Student: The target is a nonstructural protein from unclassified Microviridae. Its site combines hydrophobic strand surfaces, neighboring helices and a loop near the C-terminus.

Target: MKLFSVFDSKASTFCIPFVSQNDSTALRDFAHAASDRNLEIGKYPTDFSLFRIGSFDKTTGVVVPEATPVSLGVAASLINFEG

Starting nanobody: QVKLQESGGGLVQPGESLTLSCAVSVRDLRITNMGWYRQAPGKQREMVASITEDGVTLYLDSVKGRFTVSRDNTKNTVKLQMNSLKPEDTAIYYCNANVLEDYEVTAYWGQGTQVTVSS

Tutor: All the structures and effects here are computational predictions, judged at the interface rather than measured. Each mutant is compared with its parent, the best design so far.

Student: In the binder's CDR2, Asp54 forms a salt bridge with target Arg52, and Val56 rests against target Asp23 and Ser24. Is Asp54→Glu with Val56→Thr predicted to be better, worse or a tie?

Tutor: Better, so it becomes the parent. Glu54 keeps the bridge, despite lying near the target's negative Asp23, and Thr56 adds contact with target Leu27. Either substitution could be responsible.

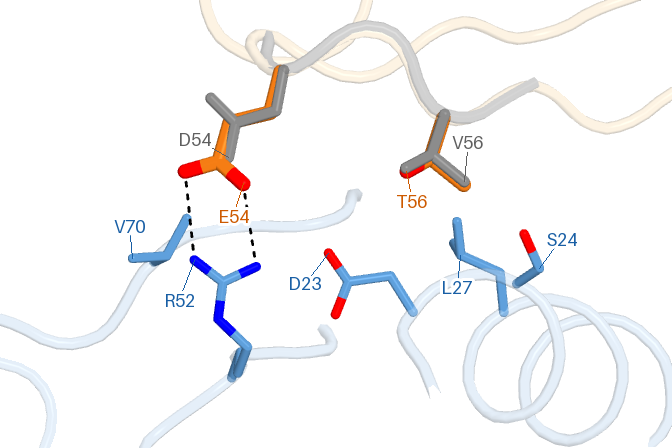
Asp54→Glu and Val56→Thr, with old side chains gray, new ones orange, and target Asp23, Ser24, Leu27 and Arg52 blue. The close-ups each come from a single predicted structure, whose polar contacts are dashed; the text goes by what most predictions agree on, which may be fewer bonds.

Student: Tyr103 in CDR3 lies against target Phe7, Phe14, Phe51 and Pro69. Does the Tyr103→Phe mutant hold on more tightly?

Tutor: Seemingly not; its predicted grip is similar, and the parent stays. The ring keeps the same partners, suggesting the hydroxyl is dispensable.

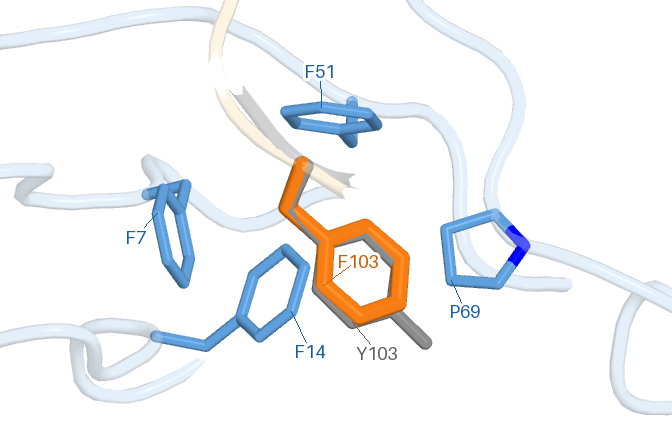
Tyr103→Phe among target Phe7, Phe14, Phe51 and Pro69.

Student: Binder Leu100 also touches target Phe51. Is Leu100→Tyr a good or bad idea?

Tutor: Bad; predicted binding drops. Tyrosine still meets Phe51, so the contacts don't explain the loss.

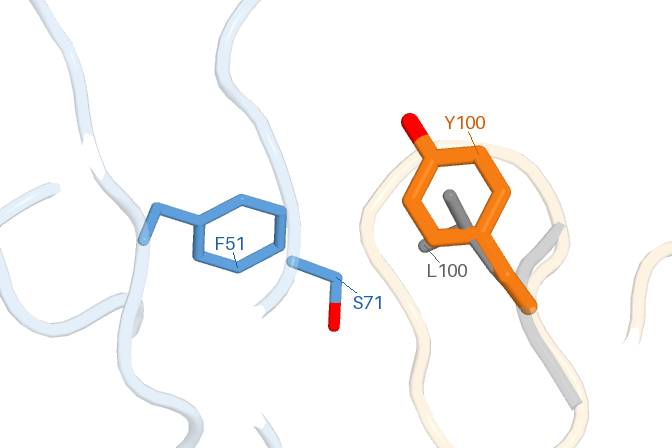
Leu100→Tyr beside target Phe51 and Ser71.

Student: Asn33 in CDR1 hydrogen-bonds to the target's Leu72 backbone and touches Gly73. Is modelled binding up, down or flat after Asn33→Ala?

Tutor: Up, and Ala33 is carried forward. It only grazes those residues, while binder Asn96 gains a hydrogen bond to target Ser77. A smaller side chain may let the surrounding interface settle better.

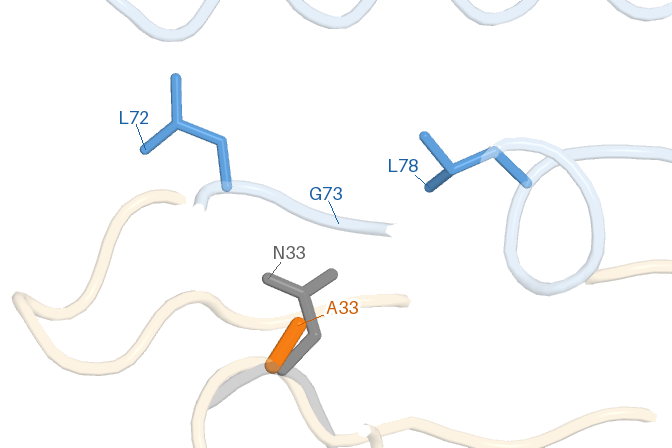
Asn33→Ala near target Leu72, Gly73 and Leu78.

Student: Thr52 in the binder's CDR2 sits against target Leu72. What does Thr52→Leu do?

Tutor: It greatly weakens predicted binding. The mutant cannot be placed reliably on the target, so its contacts are unknown. Leucine may be too large here.

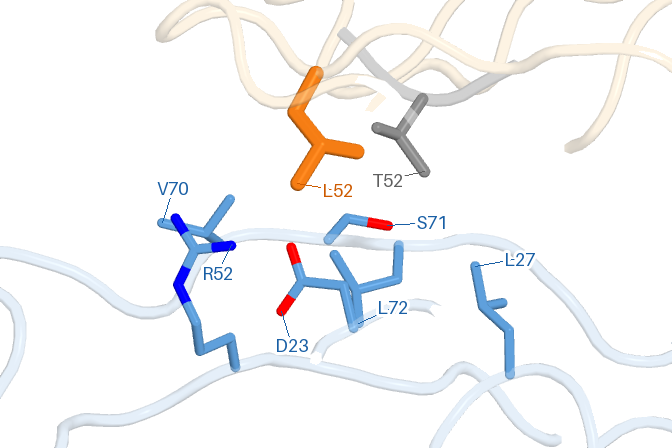
Thr52→Leu with target Asp23, Leu27 and Leu72.

Student: Binder Thr56 touches target Asp23, Ser24 and Leu27, while Asn98 in CDR3 hydrogen-bonds to target Ser77 and the Val74 backbone. Does Thr56→Ser with Asn98→Ser tighten or loosen the modelled complex?

Tutor: It loosens it. Ser98 keeps both bonds, but Ser56 hardly reaches its neighbors. Losing threonine's methyl group is a plausible cause, though the substitutions aren't separated and framework contacts also shift.

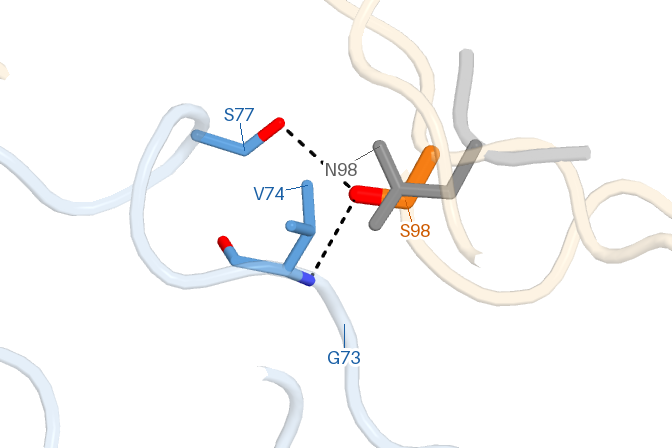
Asn98→Ser beside target Gly73, Val74 and Ser77.

Student: Starting from those same Asn98 bonds, how would you tag Asn98→Asp: better, worse or tie?

Tutor: A predicted tie, so Asn98 stays. Aspartate preserves both bonds and leans on target Val74, with no apparent benefit from its charge.

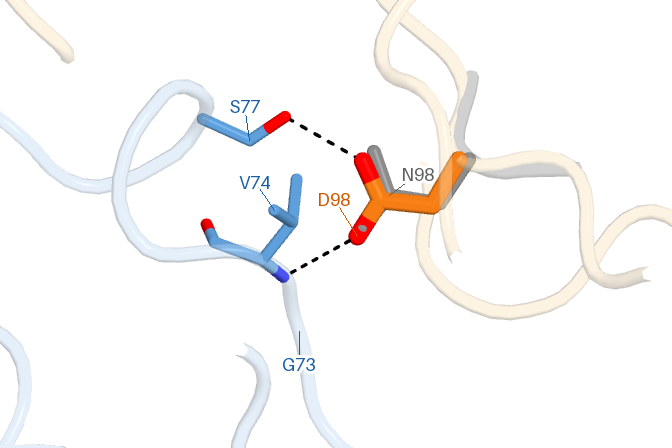
Asn98→Asp beside target Gly73, Val74 and Ser77.

Student: Back at binder Leu100, against target Phe51, does Leu100→Phe give a firmer hold?

Tutor: Seemingly not; the computed hold is similar, and leucine remains. Phenylalanine also meets Phe51. Since a ring is tolerated, tyrosine's problem is probably its hydroxyl, which is costly to bury without a partner.

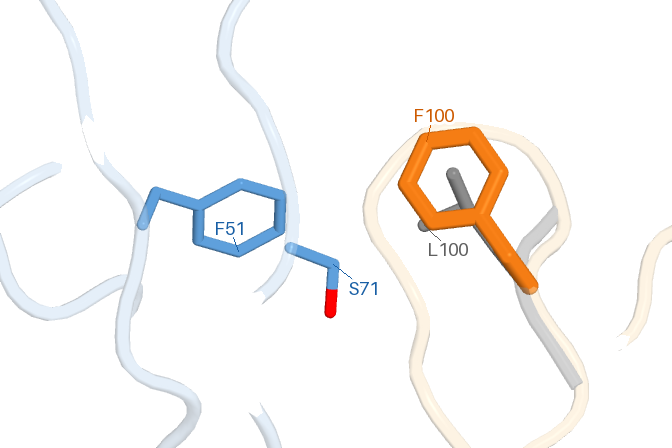
Leu100→Phe beside target Phe51 and Ser71.

Student: Leu58 in CDR2 only brushes target Leu27, Arg28, Ala31 and Leu78. Leu58→Phe: good idea or bad?

Tutor: Bad; expected affinity falls. The ring makes fuller contact with Arg28 and Ala31, so the contacts give no clear reason. Its rigid bulk may fit this helix poorly.

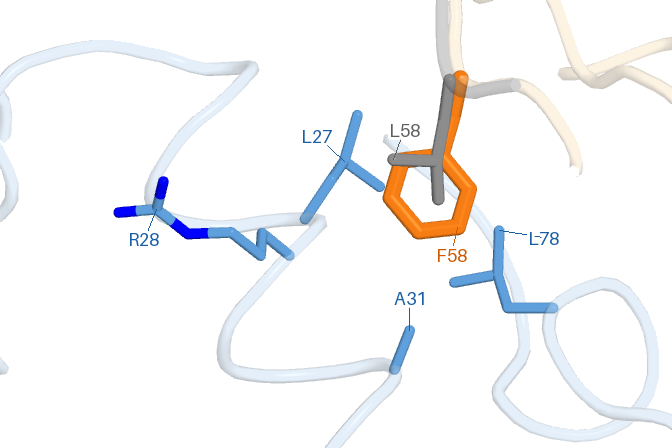
Leu58→Phe near target Leu27, Arg28, Ala31 and Leu78.

Student: Binder Ala33 skims target Leu72 and Gly73. Up, down or flat after Ala33→Ser?

Tutor: Predicted binding is flat, and alanine stays. Serine touches them just as lightly, which suggests that smallness matters more than polarity here.

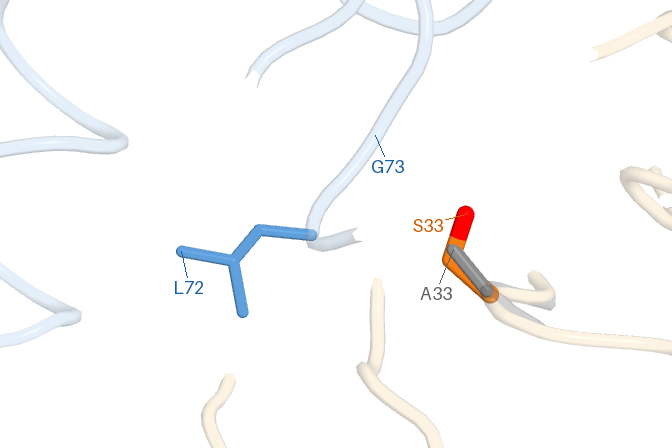
Ala33→Ser near target Leu72 and Gly73.

Student: Binder Tyr103 lies in the target's phenylalanine cluster, and neighboring Glu104 touches target Ser9. What does Tyr103→Phe with Glu104→Ile do?

Tutor: It strengthens predicted binding, and both enter the parent. Phe103 keeps the ring's contacts, while Ile104 just grazes target Phe7 and Ser9. Because Tyr103→Phe alone ties in an earlier parent, position 104 is the likelier source. Removing a charge beside a hydrophobic patch may help, although framework contacts shift too.

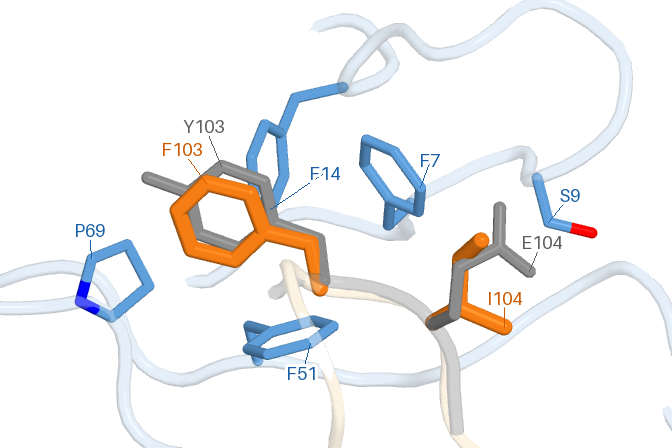
Tyr103→Phe and Glu104→Ile with target Phe7, Ser9, Phe14, Phe51 and Pro69.

Student: Binder Thr52 meets target Leu72, and binder Glu54 pairs with target Arg52. Does Thr52→Val with Glu54→Trp tighten or loosen the modelled complex?

Tutor: It loosens it greatly. Val52 still meets Leu72, but Trp54 loses the salt bridge and scarcely reaches target Val70. The lost charge pair is a likely cause, though threonine's hydroxyl could matter too.

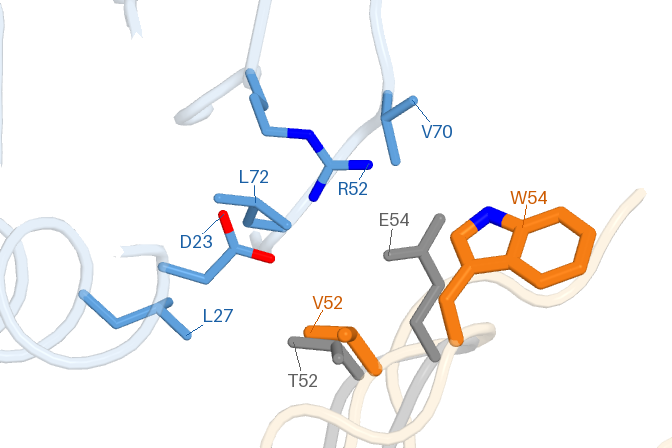
Thr52→Val and Glu54→Trp with target Arg52, Val70 and Leu72.

Student: With binder Thr52 against target Leu72, and binder Asn98 bonded to target Val74 and Ser77, is Thr52→Ile plus Asn98→Val better, worse or a tie?

Tutor: Far worse in the prediction, with no trustworthy bound arrangement. Isoleucine may crowd position 52, as suspected for leucine, and valine's side chain cannot hydrogen-bond. Their effects can't be separated.

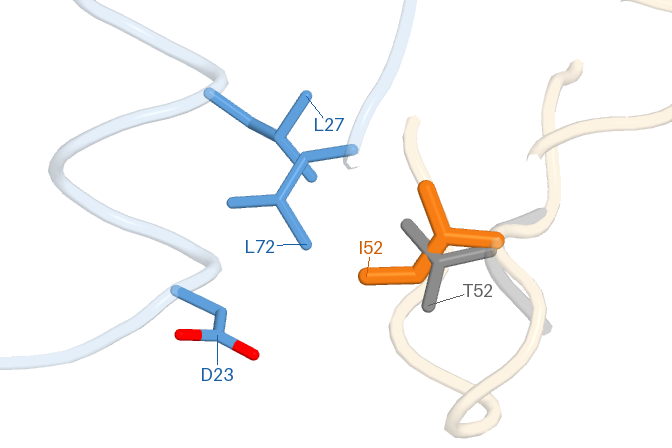
Thr52→Ile, laid onto the parent's pose, with target Asp23, Leu27 and Leu72.

Student: Val105 in CDR3 rests on target Ser49 and Val74. Does the Val105→Pro mutant grip more tightly?

Tutor: Seemingly not; its predicted grip loosens. Proline keeps those partners and adds target Phe51, but binder Leu100 and Phe103 both lose Phe51, and Phe103 also loses target Pro69. Proline's constrained backbone may reshape the loop.

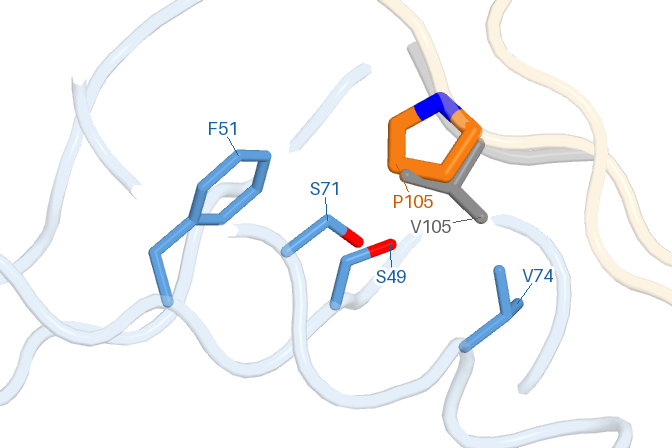
Val105→Pro near target Ser49, Phe51 and Val74.

Student: Ala107 in CDR3 lightly touches target Val74 and Ser77. Is Ala107→Gln a good or bad idea?

Tutor: Bad; computed binding drops. Glutamine lies against target Val74, Ala76 and Ser77 and bonds to the Ser77 backbone. However, binder Tyr37 loses its hydrogen bond to target Ile79, and binder Asn96 its bond to Ser77. The new contacts may displace more useful ones.

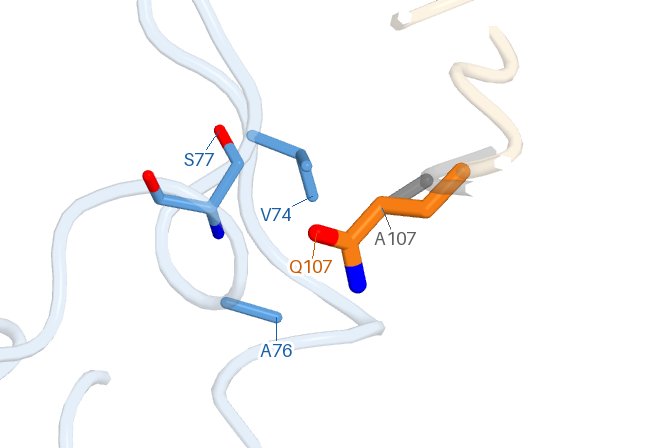
Ala107→Gln beside target Val74, Ala76 and Ser77.

Student: Ser50 in CDR2 brushes target Leu78, as binder Ile104 does target Phe7 and Ser9. Is binding up, down or flat after Ser50→Gly with Ile104→Val?

Tutor: Flat in the model, so the parent stands. Gly50 has no consistent target contact, and Val104 keeps the same light touch. Both positions seem to tolerate trimming.

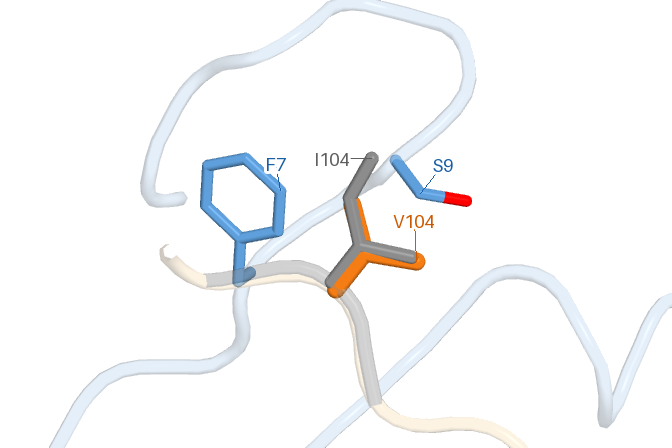
Ile104→Val near target Phe7 and Ser9.

Student: Binder Thr56 contacts target Asp23, Ser24 and Leu27, and binder Val105 contacts target Ser49 and Val74. What does Thr56→Asn with Val105→Asn do?

Tutor: It sharply weakens predicted binding. Asn56 hydrogen-bonds to Asp23 but loses Ser24 and Leu27. Asn105 keeps its neighbors and bonds to target Ser49 and Ser71. The new bonds may not repay the cost of stripping water from the amides, though neither substitution is isolated.

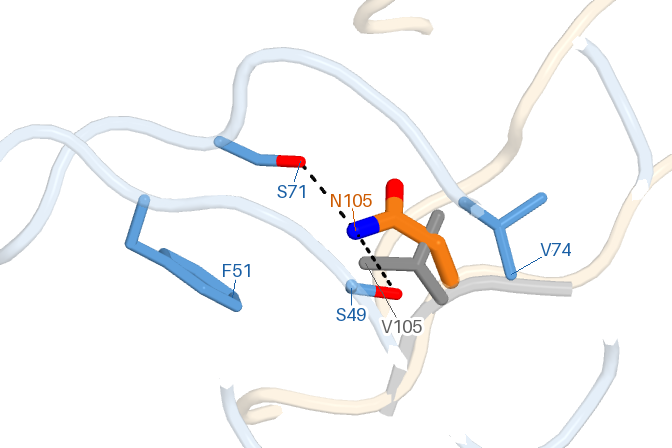
Val105→Asn with target Ser49, Phe51, Ser71 and Val74.

Student: Which design comes out best overall?

Tutor: The one carrying Asn33→Ala, Asp54→Glu, Val56→Thr, Tyr103→Phe and Glu104→Ile. It is predicted to bind far better than the start, with a confidently modelled interface.

Final nanobody: QVKLQESGGGLVQPGESLTLSCAVSVRDLRITAMGWYRQAPGKQREMVASITEEGTTLYLDSVKGRFTVSRDNTKNTVKLQMNSLKPEDTAIYYCNANVLEDFIVTAYWGQGTQVTVSS

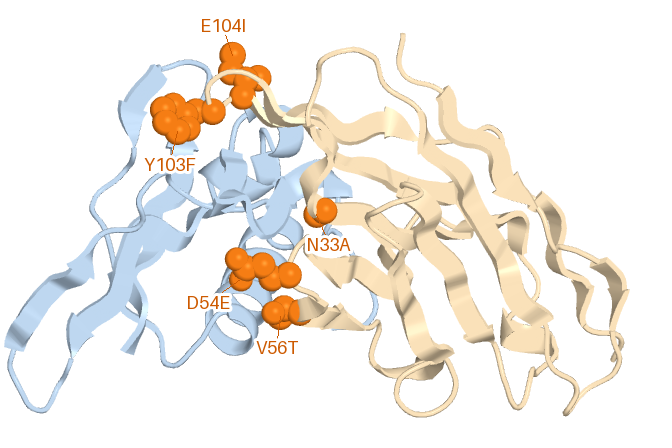
The final complex, with the target pale blue, the binder pale orange and the substituted side chains as orange spheres.

Student: So what does this target want from a binder?

Tutor: In CDR3, the predictions favor hydrophobic side chains: an aromatic ring at 103 for the target's phenylalanine cluster, leucine or phenylalanine at 100, valine at 105, and probably an aliphatic residue at 104. Polar residues at binder 96 and 98 supply hydrogen bonds to target Ser77.

Elsewhere on the binder, they favor a small residue at 33, threonine at 52 and 56, and an acid at 54 facing target Arg52. Framework residues Tyr37, Glu46 and Met47 hold the target's stretch from Ala76 to Phe81, though no mutant tests them.

They argue against extra bulk at binder 52, 58 and 107, tyrosine at 100, proline at 105, and asparagines at 56 and 105 together, even when such changes add contacts.